Variants of a minibinder against an HNH homing endonuclease

The starting design is a 78-residue helical minibinder that lays its second and third helices against an HNH homing endonuclease. All structures and outcomes here are computed, not measured, and may be mistaken.

Target sequence: MAYEYEEWKDVKGYEGFYEVSNLGNIKSLDRVIQRKTSNMKIKGRQMSQYLGNAGYPMVNLCINGKCKRHLVHRIVATAFLPNPLNKAYVNHIDGNKQNSNLENLEWSTPTENSIHAHEYGLANVSRGEKQHSAKLNEEKVKYIRESSKTVKELSLMFNVSEQAIRDVKNKRSWKHIS

Starting design: SDAEQQRRFEEAAGEILREFEQLLQDIRDGKVSRREAQRRFIELLQRASRIAKNDAQAKIARALRREMVARFPAVMAQ

Co-folded model of the target and the binder:
Amino acid sequence: MAYEYEEWKDVKGYEGFYEVSNLGNIKSLDRVIQRKTSNMKIKGRQMSQYLGNAGYPMVNLCINGKCKRHLVHRIVATAFLPNPLNKAYVNHIDGNKQNSNLENLEWSTPTENSIHAHEYGLANVSRGEKQHSAKLNEEKVKYIRESSKTVKELSLMFNVSEQAIRDVKNKRSWKHIS
Amino acid sequence: SDAEQQRRFEEAAGEILREFEQLLQDIRDGKVSRREAQRRFIELLQRASRIAKNDAQAKIARALRREMVARFPAVMAQ
Repeated sequence: MAYEYEEWKDVKGYEGFYEVSNLGNIKSLDRVIQRKTSNMKIKGRQMSQYLGNAGYPMVNLCINGKCKRHLVHRIVATAFLPNPLNKAYVNHIDGNKQNSNLENLEWSTPTENSIHAHEYGLANVSRGEKQHSAKLNEEKVKYIRESSKTVKELSLMFNVSEQAIRDVKNKRSWKHIS
Repeated sequence: SDAEQQRRFEEAAGEILREFEQLLQDIRDGKVSRREAQRRFIELLQRASRIAKNDAQAKIARALRREMVARFPAVMAQ
């Protein structure tokens, strides 16, 4: 749906530096930096976004020369959607990771988000310290070999490469599991 | 009390739904601009996200939000 209404709010933690809209746009604000001999004006601009590993739009936001990567949909939800139950995750209602419009976002729990991610293969938030060391196990291998899901869906579901899924399916890996 | 909080939740959810139905009717009747309809829709979504105080209410509020998200684009397309 084409929107004619765009509302801007501060990005939390970046008040006075960046704003986010209900449409998922992010901009830096006009500001003046005082220098020893003169003031320097810095014009605001729309911030470029890029896709992260899981296919979510991300943006780099900087304060005092320190830059951090942020998920655009989390910025939108944090600015616009009350979260009285302090849910940890933001779900895309239409399943389109690139649709960060406010109407498409909802706060969710790990269980709710995992169910949706299973259907669309979206990444599950697990403890990050173990993200590559135990991605597959015997139970997941059996699921992969029995599933009618595509290699791409399984790759997203288990957060492994498509080649890793193919290796499991053609028994180049995990040969001892039927 | 929990019973009073539940009644307040039900009243708030009912009010959101009634205001949403009125918004849809105003769009059909041509009484509201496209921009103003969208502003009112976003405000209703934000209210629906605010009203739940427990998991059972959150499921109802989620269903309410999803119902509004499903119906609003269809009416705006006409």

On binder helix 2, R34, R35, Q38 and R39 meet the target's N-terminal loop, while F41, I42 and L45 cover target L102 and E103. On helix 3, binder R62 and R66 form salt bridges with target E106. Each mutant is compared with the baseline, the best design up to that point.

1. Problem: What does N54T + R66E do to the starting design? Solution: It ranks far lower, and the baseline stays. Binder N54 only grazes target L85, whereas R66 pairs with target E106. The mutant cannot be placed reliably. Repulsion between glutamates is a likely cause, though the two mutations are not tested separately.

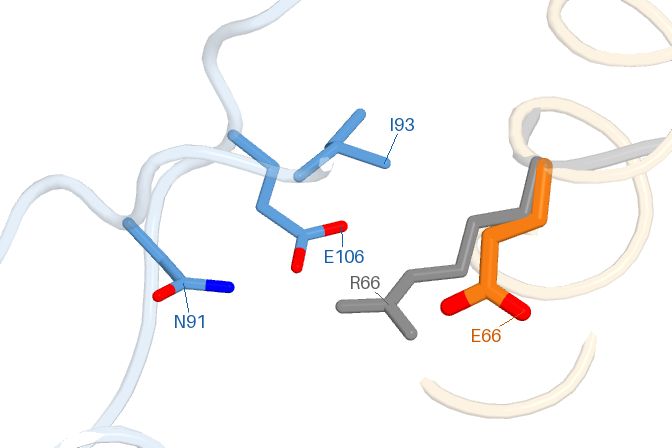
R66E is overlaid on the earlier pose, with the old side chain gray, the new one orange and target N91, I93 and E106 blue. Each close-up shows one of several predicted models, with close polar atoms joined by dashes; a bond that most other predictions lack is treated as absent in the text.

2. Problem: How does A52L + R62E fare? Solution: The predicted effect is strongly negative. Binder A52 lies at the fringe, by target P84 and L85, while R62 forms salt bridges with target E106 and E112. No dependable pose emerges, plausibly because an acidic side chain now faces an acidic patch.

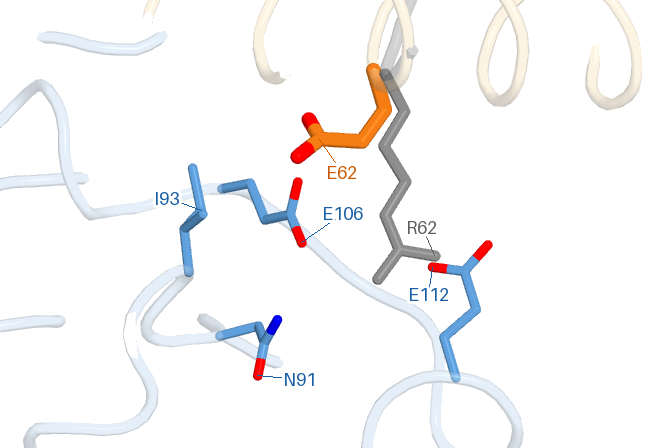
R62E appears on the earlier pose with target N91, I93, E106 and E112.

3. Problem: Where does F41L + P73I rank? Solution: It ranks much worse. Binder F41 rests against target E103, and P73 brushes target M1. The mutant's placement is uncertain, so contacts cannot show whether losing the ring or replacing the proline matters more.

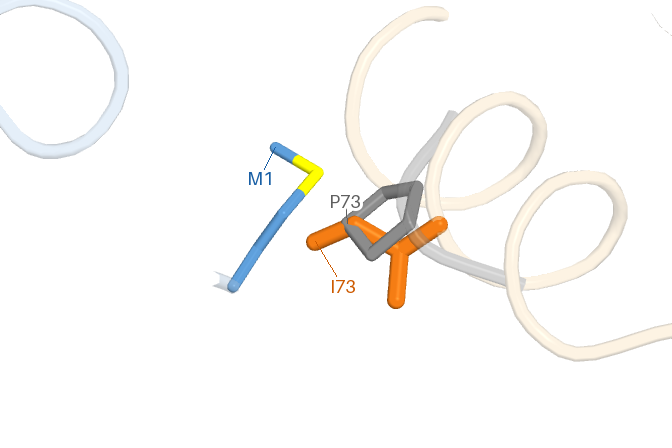
P73I is shown on the earlier pose near target M1.

4. Problem: What follows from V69L + F72W? Solution: The ranking drops sharply. In the baseline, binder V69 just reaches target E103 and F72 lies against target M1. Both replacements are larger and may crowd this end of helix 3, but there is no trustworthy pose to confirm it.

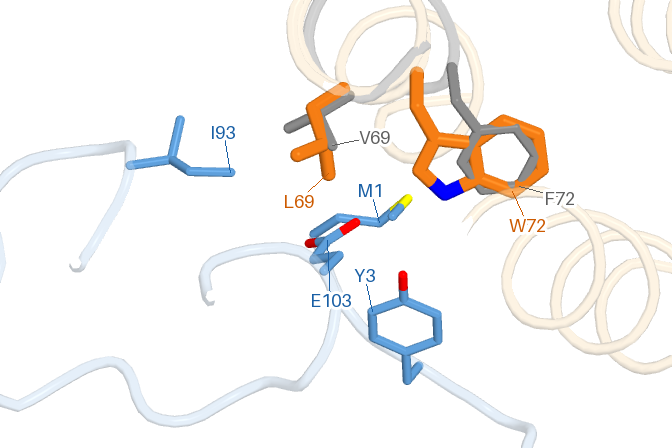
V69L + F72W is laid onto the earlier pose beside target M1, Y3, I93 and E103.

5. Problem: How does F41K + I42A compare? Solution: This mutant ranks far lower. Binder K41 gains a salt bridge with target E103, but A42 keeps only target Y5, losing the contact I42 makes with L102. The pose shifts, binder R35 leaves target Y5, and binder D55 approaches the like-charged target E112. The new salt bridge apparently cannot offset these costs.

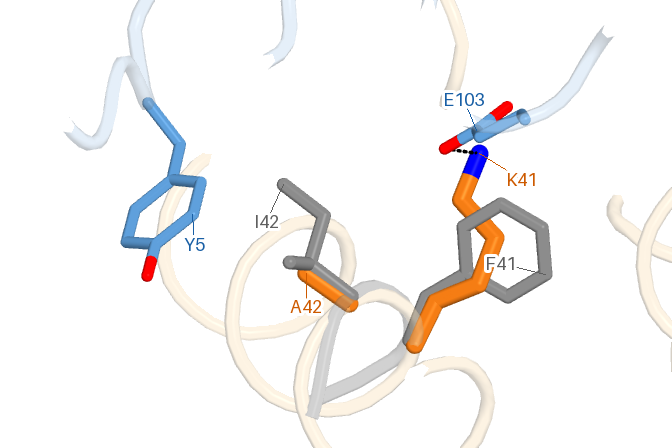
F41K + I42A is drawn with target Y5 and E103, the old binder overlaid on the new pose.

6. Problem: What is the effect of D2E + F41H? Solution: It ranks higher and becomes the baseline. Binder position 2 has no steady target contact either way. Where F41 leans on target E103, H41 sits against target Y3 and hydrogen-bonds to it. In the shifted pose, binder L17 meets target V125, while binder R39 and I42 leave target Y5. A ring that can hydrogen-bond may suit this partly polar spot, although D2E could contribute.

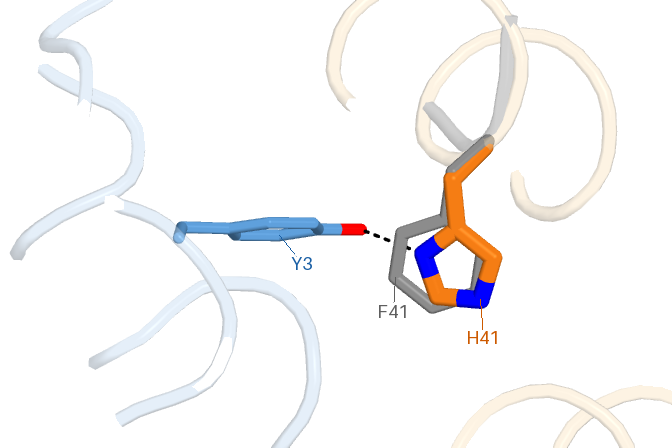
F41H is seen in the new pose beside target Y3.

7. Problem: What happens with L17E + I42F? Solution: The predicted effect is positive, and both mutations carry forward. Binder E17 gives up the leucine's contact with target V125 and skims target K149. Binder I42 touches target Y3 and L102, whereas F42 spreads across target Y5, E7, N22, F80 and L102. The binder shifts, returning R39 to target Y5 and taking H41 off target Y3. The larger ring probably fills this surface better, but its share is not isolated.

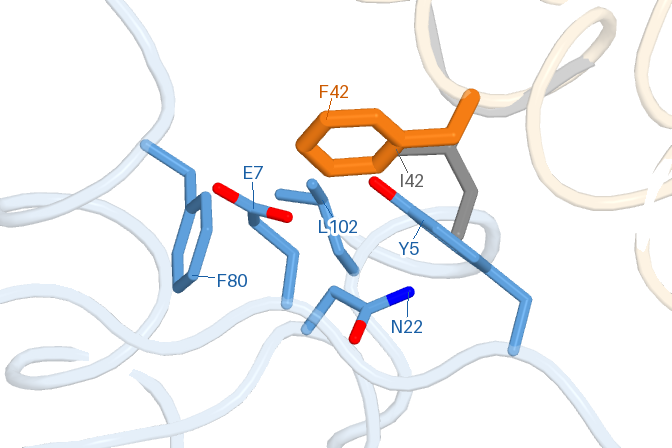
I42F appears in the new pose among target Y5, E7, N22, F80 and L102.

8. Problem: How does Q38R + R62Q rank? Solution: It ranks far worse and is set aside. Binder Q38 hydrogen-bonds to the backbone of target A2, E4 and Y5, while R38 hardly reaches that loop. Binder Q62 loses the arginine's salt bridge with target E106, and binder R34 and R35 lose packing against the loop as the pose moves. Both helices lose polar anchors, and either loss could explain the result.

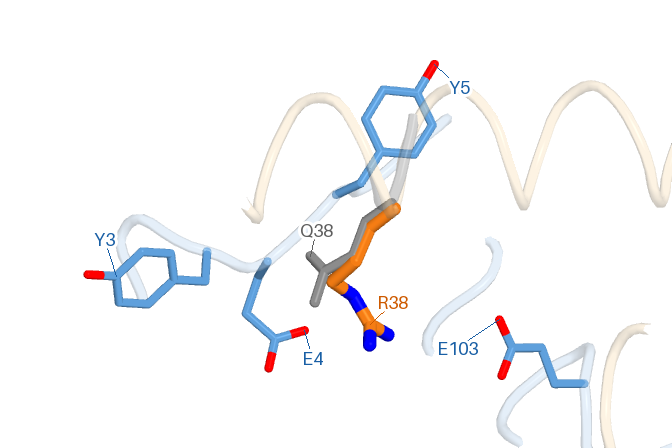
Q38R is shown in the new pose with target Y3, E4, Y5 and E103.

9. Problem: What does R35M + N54M change? Solution: It has a large negative predicted effect. Binder R35 lies along target E4 and Y5, and N54 has only a glancing contact with target L85. The mutant finds no convincing placement. Methionine keeps much of arginine's length, so the missing charge near target E4 may matter, as may the altered binder loop.

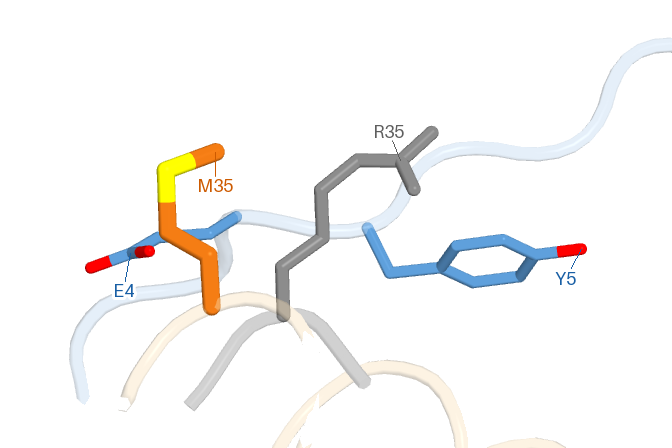
R35M is overlaid on the earlier pose next to target E4 and Y5.

10. Problem: Where does E17I + L64M land? Solution: It ranks lower, leaving the baseline in place. Binder E17 is marginally in touch with target K149, while I17, L64 and M64 make no steady target contact. The pose shifts, binder H41 trades its hydrogen bond from target E103 to Y3, and binder R34 and R35 lose packing against target E4. Direct contacts at the mutated positions do little to explain this.

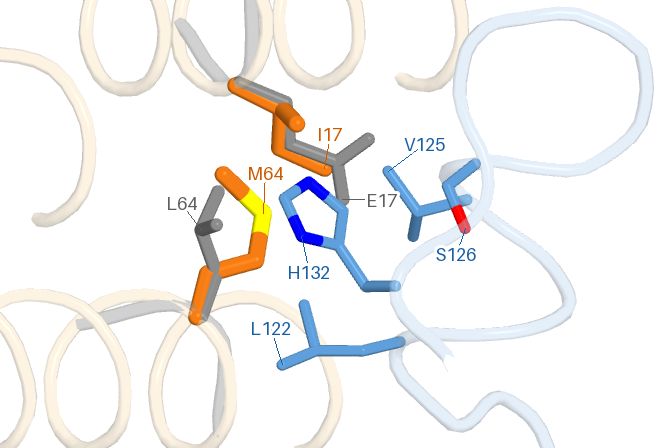
E17I + L64M is drawn in the new pose with target L122, V125, S126 and H132.

11. Problem: What comes of Q38I + L45S? Solution: The mutant ranks much lower. Isoleucine's side chain cannot make the hydrogen bonds that binder Q38 offers the target backbone, and serine lacks the bulk that binder L45 sets against target E103. Either loss might account for the absence of a reliable pose.

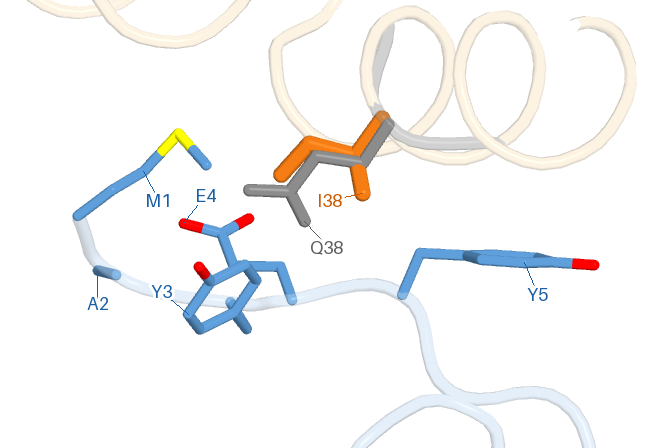
Q38I sits on the earlier pose beside target M1, A2, Y3, E4 and Y5.

12. Problem: How does R50A + R65S fare? Solution: It ranks better and takes over as the baseline. Binder A50 still touches target P82, while S65 gives up the arginine's hydrogen bonds to the backbone of target L102 and L105. As the pose adjusts, binder F42 exchanges target E7 and F80 for Y3 and N101, and binder Q46 gains target L102. Shorter side chains may let helix 2 settle more favorably, though neither mutation is tested alone.

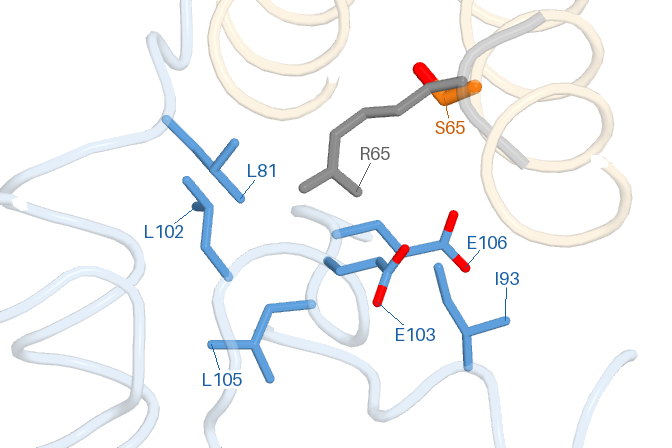
R65S is shown with target L81, I93, L102, E103, L105 and E106.

13. Problem: What is the effect of K53Y + R66N? Solution: The prediction is strongly negative. Binder K53 only brushes target P84 and L85, but R66 holds a salt bridge with target E106 that asparagine cannot form. The mutant's pose is unresolved. Together with the R66E mutant, this suggests that positive charge matters here.

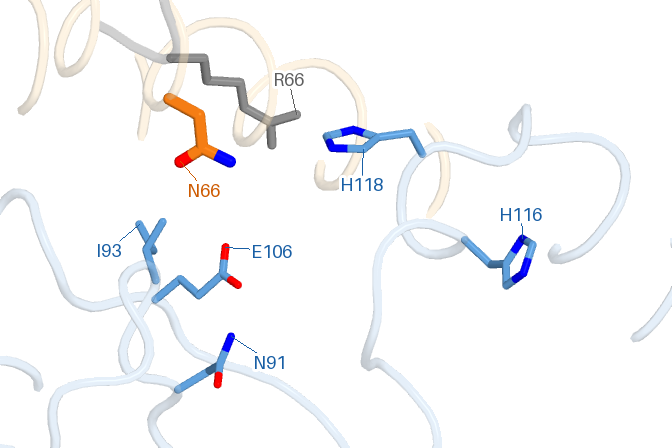
R66N appears with target N91, I93, E106, H116 and H118.

14. Problem: How does F42V + N54F compare? Solution: It ranks far worse. Binder F42 nestles among target Y3, Y5, N22, N101 and L102, while N54 stays at the edge by target L85. The mutant has no credible placement. Valine, like alanine earlier, is probably too small, although every mutant altering binder N54 also fares poorly.

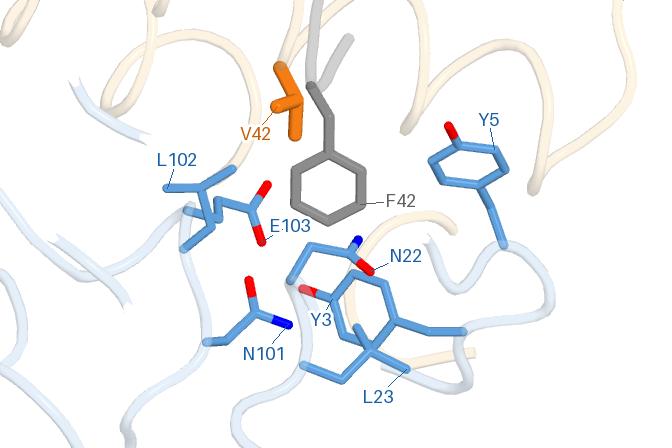
F42V is laid onto the earlier pose among target Y3, Y5, N22, L23, N101, L102 and E103.

15. Problem: What happens with H41S + A52P? Solution: The ranking falls steeply, and the baseline stands. Binder H41 hydrogen-bonds to target E103, and A52 lightly touches target P84 and L85. The new pose is too uncertain to interpret. Serine may be too short to reach, or proline may distort the binder's loop.

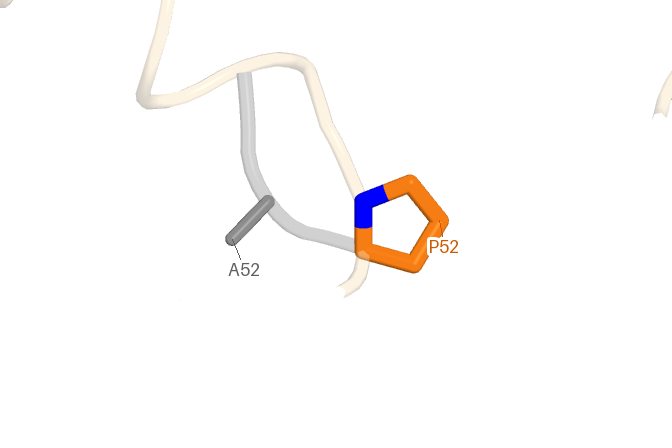
A52P is shown on the earlier pose, with no target residue near enough to draw.

The best design is mutant 12, which carries D2E + L17E + F41H + I42F + R50A + R65S. It ranks far higher than the start, and its interface is predicted with confidence.

Final design: SEAEQQRRFEEAAGEIEREFEQLLQDIRDGKVSRREAQRRHFELLQRASAIAKNDAQAKIARALSREMVARFPAVMAQ

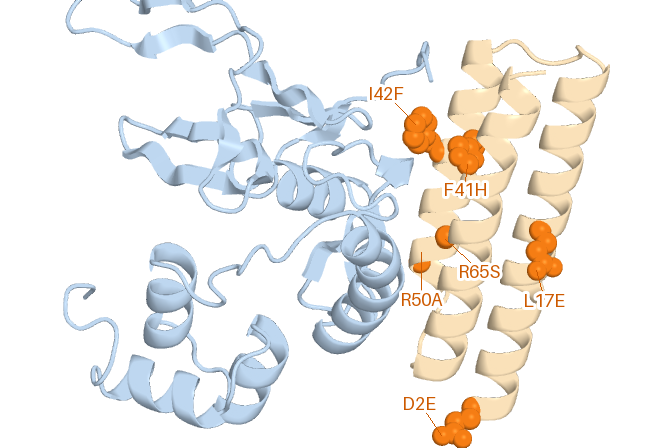
The final complex has the target in pale blue and the binder in pale orange, with side chains that differ from the start as orange spheres.

What does this target want from a binder? Because the mutations come in pairs, preferences at single positions are inferences. On binder helix 2, the predictions favor a large aromatic at 42, lying among target Y3, Y5 and L102, and a glutamine at 38 to hydrogen-bond with the backbone of the target's N-terminal loop. They also favor histidine at 41 and leucine at 45 against target E103. Arginines suit the acidic spots, with binder 34 and 35 by target E4, and binder 62 and 66 by target E106. Small side chains serve at binder 50 and 65.

The predictions disfavor mutants that shrink binder position 42, replace Q38, put leucine, lysine or serine at 41, enlarge 69 and 72 together, or remove the positive charge at 35, 62 or 66.